# Side-chain swaps in a nanobody against an ATP-cone domain-containing protein

The target sequence came from an ATP-cone domain-containing protein of Clostridiaceae: MEMAKVIVIKDNQVIEAFNKMTLLGSIKEAFESTGRSYSKELLDMLTNETINKLNLIGTELYTEDIYHATTDALDENGYDEEALTYKEQHQKDR

The starting binder was a nanobody (VHH): QVQLQESGGGLVQAGGSLRLSCAASGSVDSDDIMGWYRQAPGKQREFVAISWDGSTYYAGSVKGRFTISRDNAKNTVYLQMNSLEPEDTAVYYCNVLIQKEHYWGQGTQVTVSA

Structure prediction before any mutation:
Amino acid sequence: MEMAKVIVIKDNQVIEAFNKMTLLGSIKEAFESTGRSYSKELLDMLTNETINKLNLIGTELYTEDIYHATTDALDENGYDEEALTYKEQHQKDR
Amino acid sequence: QVQLQESGGGLVQAGGSLRLSCAASGSVDSDDIMGWYRQAPGKQREFVAISWDGSTYYAGSVKGRFTISRDNAKNTVYLQMNSLEPEDTAVYYCNVLIQKEHYWGQGTQVTVSA
Repeated sequence: MEMAKVIVIKDNQVIEAFNKMTLLGSIKEAFESTGRSYSKELLDMLTNETINKLNLIGTELYTEDIYHATTDALDENGYDEEALTYKEQHQKDR
Repeated sequence: QVQLQESGGGLVQAGGSLRLSCAASGSVDSDDIMGWYRQAPGKQREFVAISWDGSTYYAGSVKGRFTISRDNAKNTVYLQMNSLEPEDTAVYYCNVLIQKEHYWGQGTQVTVSA
């Protein structure tokens, strides 16, 4: 599924288009916060795995869907500390 | 930095049609989202339709009756509203999303009489 056609429903009922680079940036921020080394290839891989999970949900995503999928991708690849950090960073965005 | 001007609102009987226009006065790329929201008296603003990069998405309540279209050369988005119902009565707002910032127009009143 082409993620450029996916929308994200925000808290204030405003609709936005899914942005892969915004997702990548949020994953990068989690690594920077924990201090773990990362490569562009690692960030790309985690981003793509998250997108694969989102594709199973559909083309109309809530912000929470993105948070859960990102956390799952981090956990499944052994980045538990980054997953926890990511969750903490985005619980405040509710 | 982006200013939006809506036009085309008015009074129409149920079953009728109106076409709204919104011209943007700044730089808008084809992958920036342009769209329409509406607010009826005493209600929260609600989504109507958006257009971006050749894609469209509609609220369920207007799908099949409303058509969003876009002229990227004129930085203008349109909303063709057919089969209007009294429940469509609202102020209609144009919206553009550029680099995570939403820009809103002043709104145009649409009134559908029974």

Residues are numbered sequentially along each chain, without an antibody scheme. All structures and binding outcomes described here were computed; none was measured.

The site consisted mainly of strand residues. The binder's framework lay against target V14 and I15, with Y37 touching the former and hydrogen-bonding to the backbone of the latter, and F47 meeting target I15. In CDR2, I50 also met target I15, W52 covered target K5, I7 and A17, and Y57 rested on target I7 and E60. I33 of CDR1 contacted target A17, while L97 and H102 of CDR3 reached target E16 and V14, respectively. Each candidate was compared with the template, the best design up to that point.

## Y57K

The first candidate carried Y57K, and its predicted affinity decreased relative to the starting design. Tyrosine had lain against target I7 and E60, whereas the lysine variant could not be placed reliably. Lysine might in principle pair with that glutamate, but losing the ring probably mattered more. The swap was dropped.

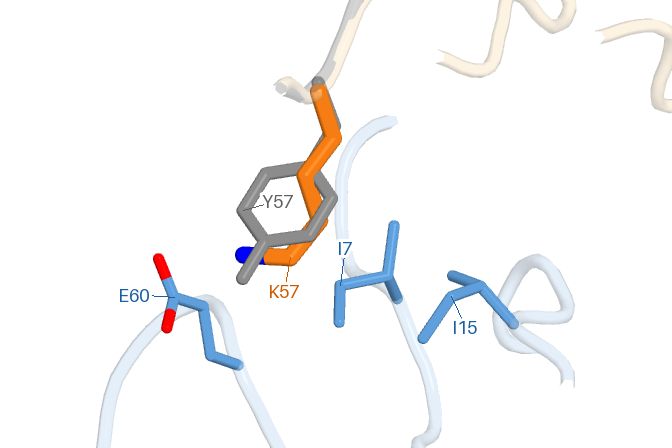
Y57K laid onto the earlier design's pose, with the old side chain gray, the new one orange and target I7, I15 and E60 blue. These views use one predicted model apiece and draw its polar contacts as dashes; some don't hold up in repeat predictions, and the text doesn't count them.

## D53G and S55F

Bearing D53G and S55F in CDR2, the binder was predicted to bind more strongly. Neither original residue had made a lasting contact, nor did the glycine, but phenylalanine reached target A4 and K5. That added surface offered a likely explanation, although neither swap was tested alone. Both entered the template.

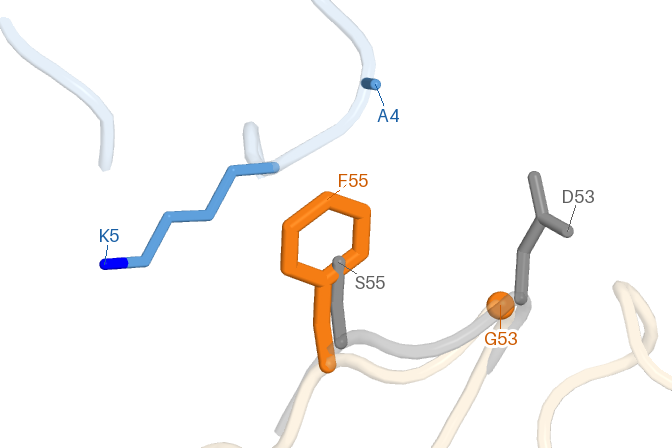
S55F and D53G, shown with target A4 and K5.

## Y57W

With Y57W in place, the modelled binder plausibly bound better. In the template, tyrosine had touched target I7, I15 and E60 and hydrogen-bonded to the glutamate. Tryptophan spanned target K5, I7, T59 and E60 and formed hydrogen bonds with the threonine, including its backbone, which suggested that the broader ring suited this patch.

Elsewhere, binder D31 gained a salt bridge to target K5, and binder Y37 and Q44 gained packing against target I15 and N12. Binder W52 and F55 lost their contacts with target A4, as did binder I33 with target E16. Y57W was carried forward.

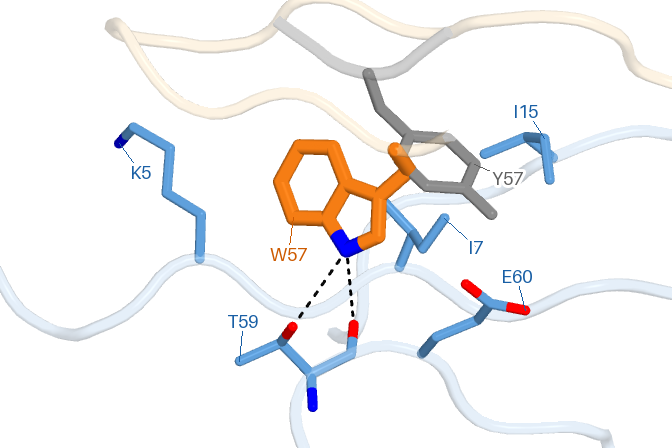
Y57W, shown with target K5, I7, I15, T59 and E60.

## L97N

In the L97N candidate, predicted recognition of the target was poorer. Leucine had rested against target E16, whereas asparagine only grazed target I15, E16 and A17. Binder H102 also lost a hydrogen bond to the target I15 backbone, and binder Q44 left target N12. Glutamate has a nonpolar stem, which leucine may have covered better. The template kept L97.

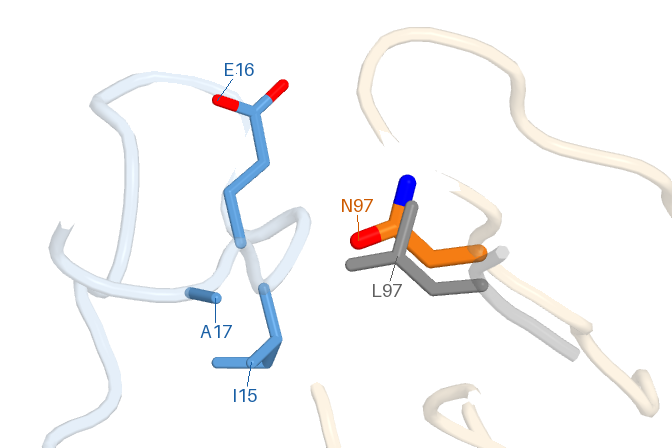
L97N, shown with target I15, E16 and A17.

## L97D

For the L97D candidate, computed affinity fell relative to the template. Aspartate only brushed target I15 and E16. Repulsion from that glutamate was possible, but neutral asparagine had also fared worse, so lost leucine packing was the simpler inference. The swap was discarded.

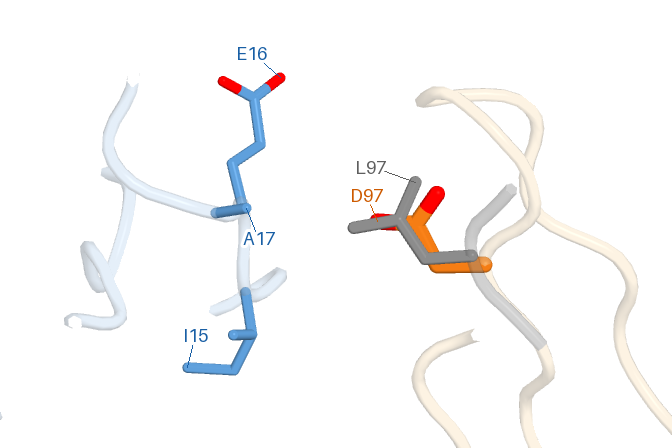
L97D, shown with target I15, E16 and A17.

## W57R

This candidate carried W57R, and its predicted affinity decreased sharply. No dependable binding arrangement emerged to replace tryptophan's contacts with target K5, I7, T59 and E60. As with lysine, a flexible cation seemed a poor substitute for an aromatic ring, despite the nearby acid. W57 was retained.

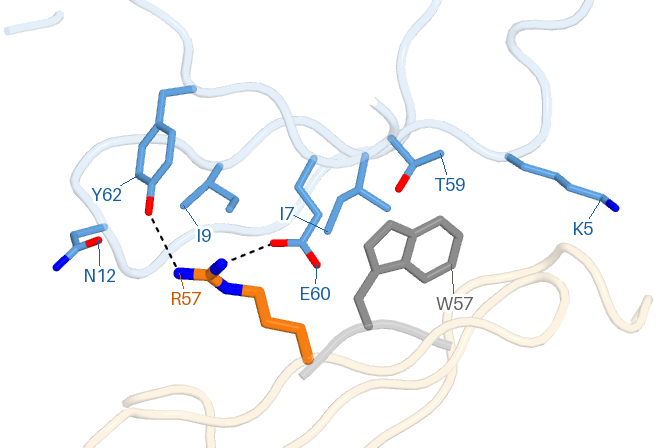
W57R, with target residues including K5, I7, T59 and E60.

## L97S

Bearing L97S, the binder was expected to bind less strongly. Serine gave up the packing against target E16 and scarcely reached target I15. Binder H102 again lost its bond to the target I15 backbone, although binder Q44 gained contact with target Q13. Small polar residues at position 97 appeared unable to replace leucine, and the template stood.

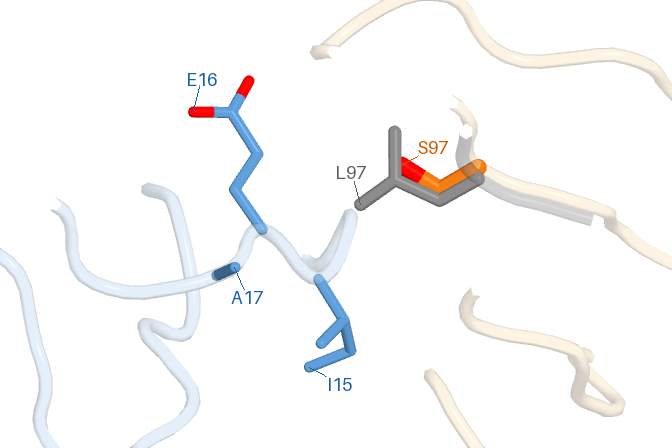
L97S, shown with target I15, E16 and A17.

## W52Y and L97R

With W52Y and L97R in place, the modelled binder plausibly bound far worse. W52 had covered target K5, V6, I7 and A17, and L97 had met target E16. The candidate's placement was too uncertain to show whether the smaller ring, the long cation or both were responsible. Neither swap was kept.

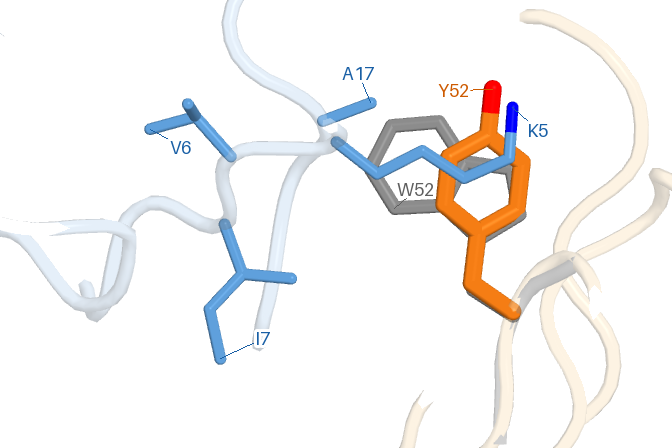
W52Y laid onto the earlier design's pose, with target K5, V6, I7 and A17.

## D29N and W57F

In the candidate combining D29N and W57F, predicted recognition was essentially intact. Position 29 in CDR1 made no stable contact in either form. Phenylalanine kept the packing against target I7, T59 and E60, without the hydrogen bonds or the contact with target K5. Binder I50 moved from target I15 to I7, and binder I33 lost target A17. A hydrophobic ring thus seemed more important than the hydrogen bonds, assuming D29N had little effect. The template was unchanged.

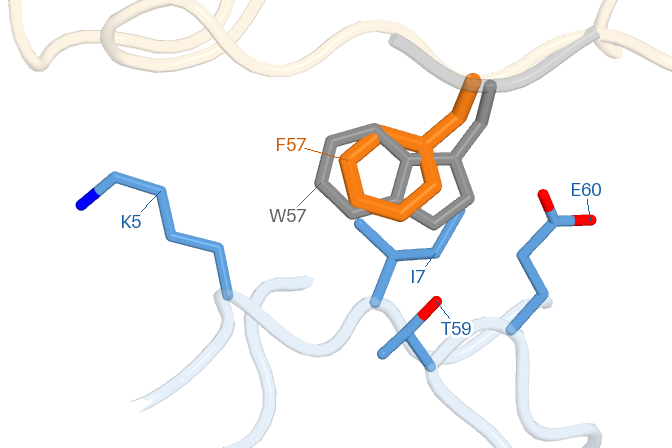
W57F, shown with target K5, I7, T59 and E60.

## F55Q

For the F55Q candidate, predicted affinity rose relative to the template. Phenylalanine had by then been touching only target K5. Glutamine preserved that contact and added a hydrogen bond to the lysine's backbone, probably because its amide could reach a polar group that a phenyl ring could not satisfy. This candidate became the template.

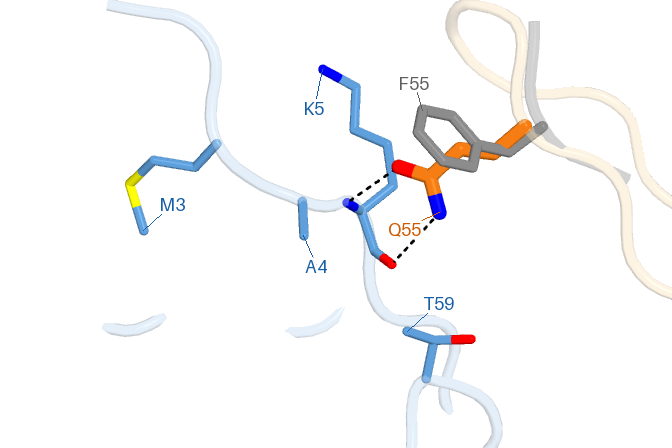
F55Q, shown with target M3, A4, K5 and T59.

## Q55D and H102V

The next candidate carried Q55D and H102V, and its computed affinity decreased greatly. Q55 had bonded to the target K5 backbone, while H102 had touched target V14 and hydrogen-bonded to target E16 and the I15 backbone. The variant yielded no trustworthy complex. Removing side-chain hydrogen-bond donors at both positions may have been costly, but their shares could not be separated. Both swaps were dropped.

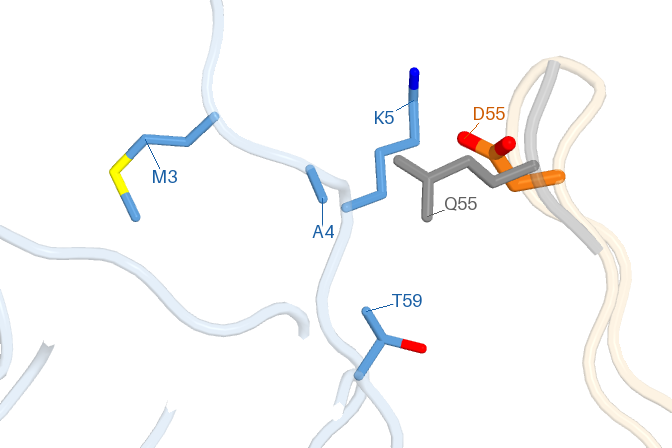
Q55D, shown with target M3, A4, K5 and T59.

## I33G and G53R

Bearing I33G and G53R, the binder was predicted to bind much less strongly. Glycine lost isoleucine's packing against target A17, and position 53 went from grazing target K5 to grazing target A17. The binder shifted: its Y37 traded target V14 and the I15 backbone bond for packing and a backbone bond at target Q13, its F47 formed a main-chain hydrogen bond with target N12, and its D31 lost the salt bridge. Either lost packing or added bulk could have displaced it. The template was retained.

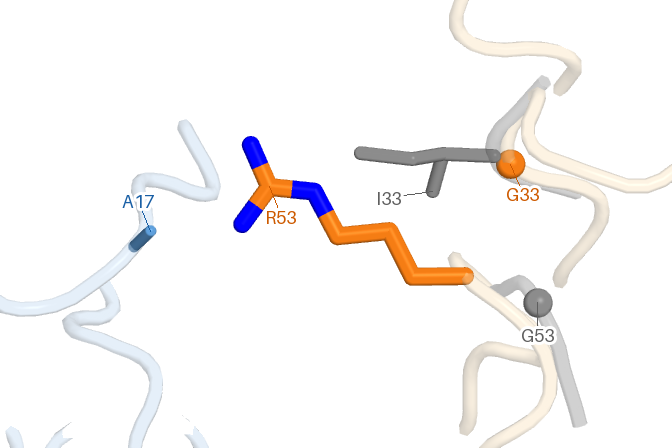
I33G and G53R with target A17, the old binder laid onto the new pose.

## Q55Y and H102N

With Q55Y and H102N in place, the modelled binder plausibly bound worse. Tyrosine still lay against target K5 but lacked glutamine's backbone bond. Asparagine only skimmed target V14 and reproduced none of histidine's hydrogen bonds. Either loss could have explained the decline, and neither swap was adopted.

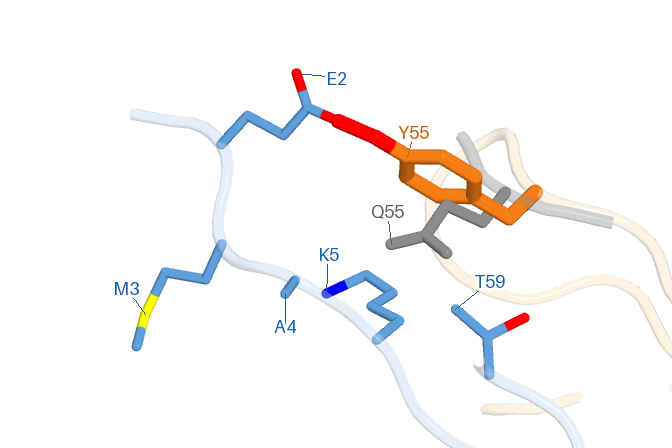
Q55Y, shown with target E2, M3, A4, K5 and T59.

## W57H

In the W57H candidate, predicted recognition was far poorer. Tryptophan had spanned target K5, I7, T59 and E60, but the histidine variant had no reliable placement. Aromaticity alone was apparently insufficient, perhaps because imidazole is smaller and more polar than the rings tolerated here. W57 stayed.

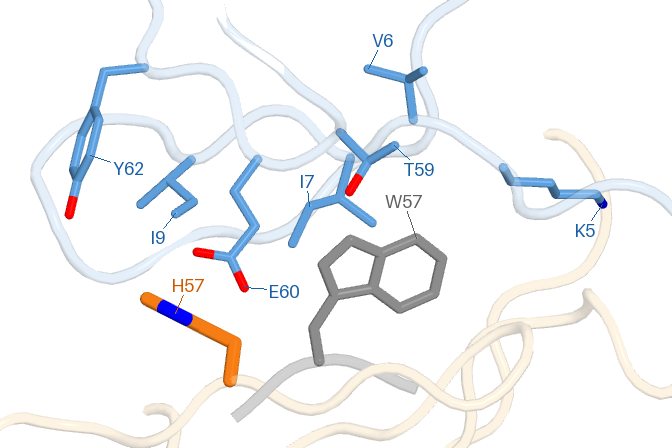
W57H, with target residues including K5, I7, T59 and E60.

## W57F and L97N

For the candidate pairing W57F with L97N, expected affinity fell. Phenylalanine touched target K5, I7 and E60 but not T59, and asparagine again only brushed target I15, E16 and A17. Binder H102 lost its hydrogen bonds, while binder Q55 gained contact with target A4. L97N was the likelier cause, having been unfavorable alone, though W57F may have contributed. The pair was discarded.

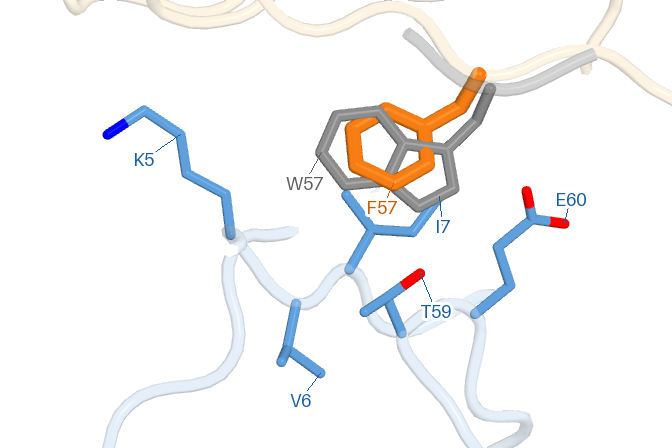
W57F, shown with target K5, V6, I7, T59 and E60.

## D31E and G53N

This candidate carried D31E and G53N, and its predicted affinity roughly matched the template's. The longer acid in CDR1 lost the salt bridge to target K5. Asparagine, however, settled against that lysine, which glycine had hardly reached, and hydrogen-bonded to target E2, while binder Q55 gained target A4. Gains and losses may have cancelled, and the template stood.

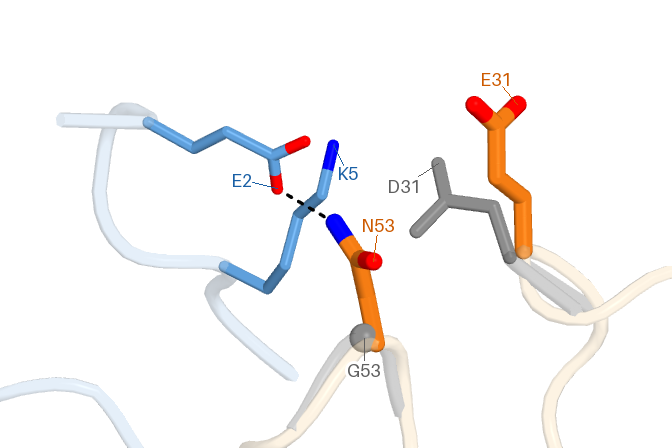
G53N and D31E, shown with target E2 and K5.

## L97F

Bearing L97F, the binder was predicted to bind less strongly. Phenylalanine contacted target A17 as well as E16, but binder H102 lost its hydrogen bond to target E16, and binder Q44 left target N12. The bulkier ring may have disturbed its surroundings, suggesting that shape mattered alongside hydrophobicity. Leucine was kept.

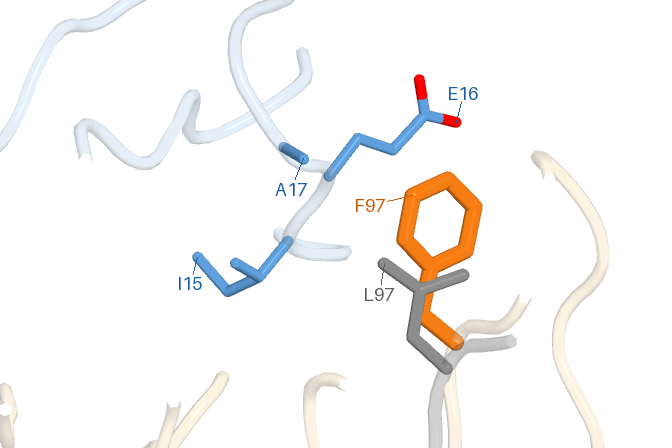
L97F, shown with target I15, E16 and A17.

## D53G, S55Q and Y57W together

The best design overall carried D53G, S55Q and Y57W relative to the start: QVQLQESGGGLVQAGGSLRLSCAASGSVDSDDIMGWYRQAPGKQREFVAISWGGQTWYAGSVKGRFTISRDNAKNTVYLQMNSLEPEDTAVYYCNVLIQKEHYWGQGTQVTVSA

It was predicted to bind far better than the starting nanobody, with moderate confidence in the modelled interface.

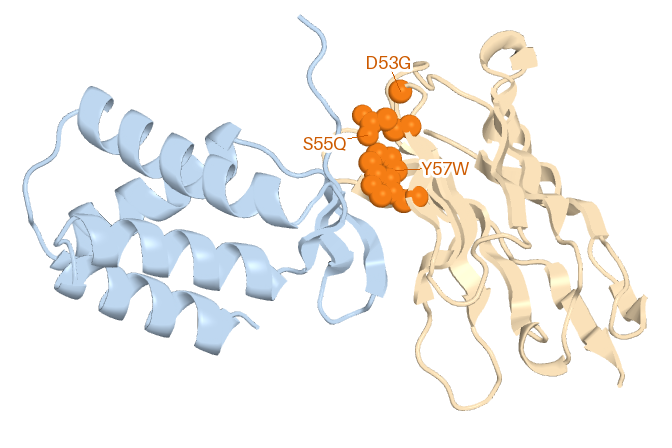
The whole final complex, with the target pale blue, the binder pale orange and the side chains that differ from the start as orange spheres.

## What the target wanted from a binder

The predictions favored a large, mostly nonpolar aromatic ring at binder position 57, over target I7, T59 and E60. Tryptophan surpassed tyrosine, and phenylalanine appeared comparable to tryptophan when paired with D29N. At binder position 55 they favored glutamine, which both touched target K5 and bonded to its backbone. At position 97, leucine against target E16 outperformed every replacement tried. Position 53 accommodated glycine, or asparagine alongside D31E, but was never changed alone.

The results also supported keeping the binder's hydrophobic I33, broad W52 and hydrogen-bonding H102, although each was replaced only in a double swap. Binder Y37, Q44, F47, I50 and W104 lined the target stretch from I9 to I15 and were never varied.

The changes to avoid, on these predictions, were lysine, arginine or histidine at binder position 57, and small polar residues or phenylalanine at 97. Even beside the target's glutamates, well-fitted nonpolar surface appeared more useful than an opposing charge.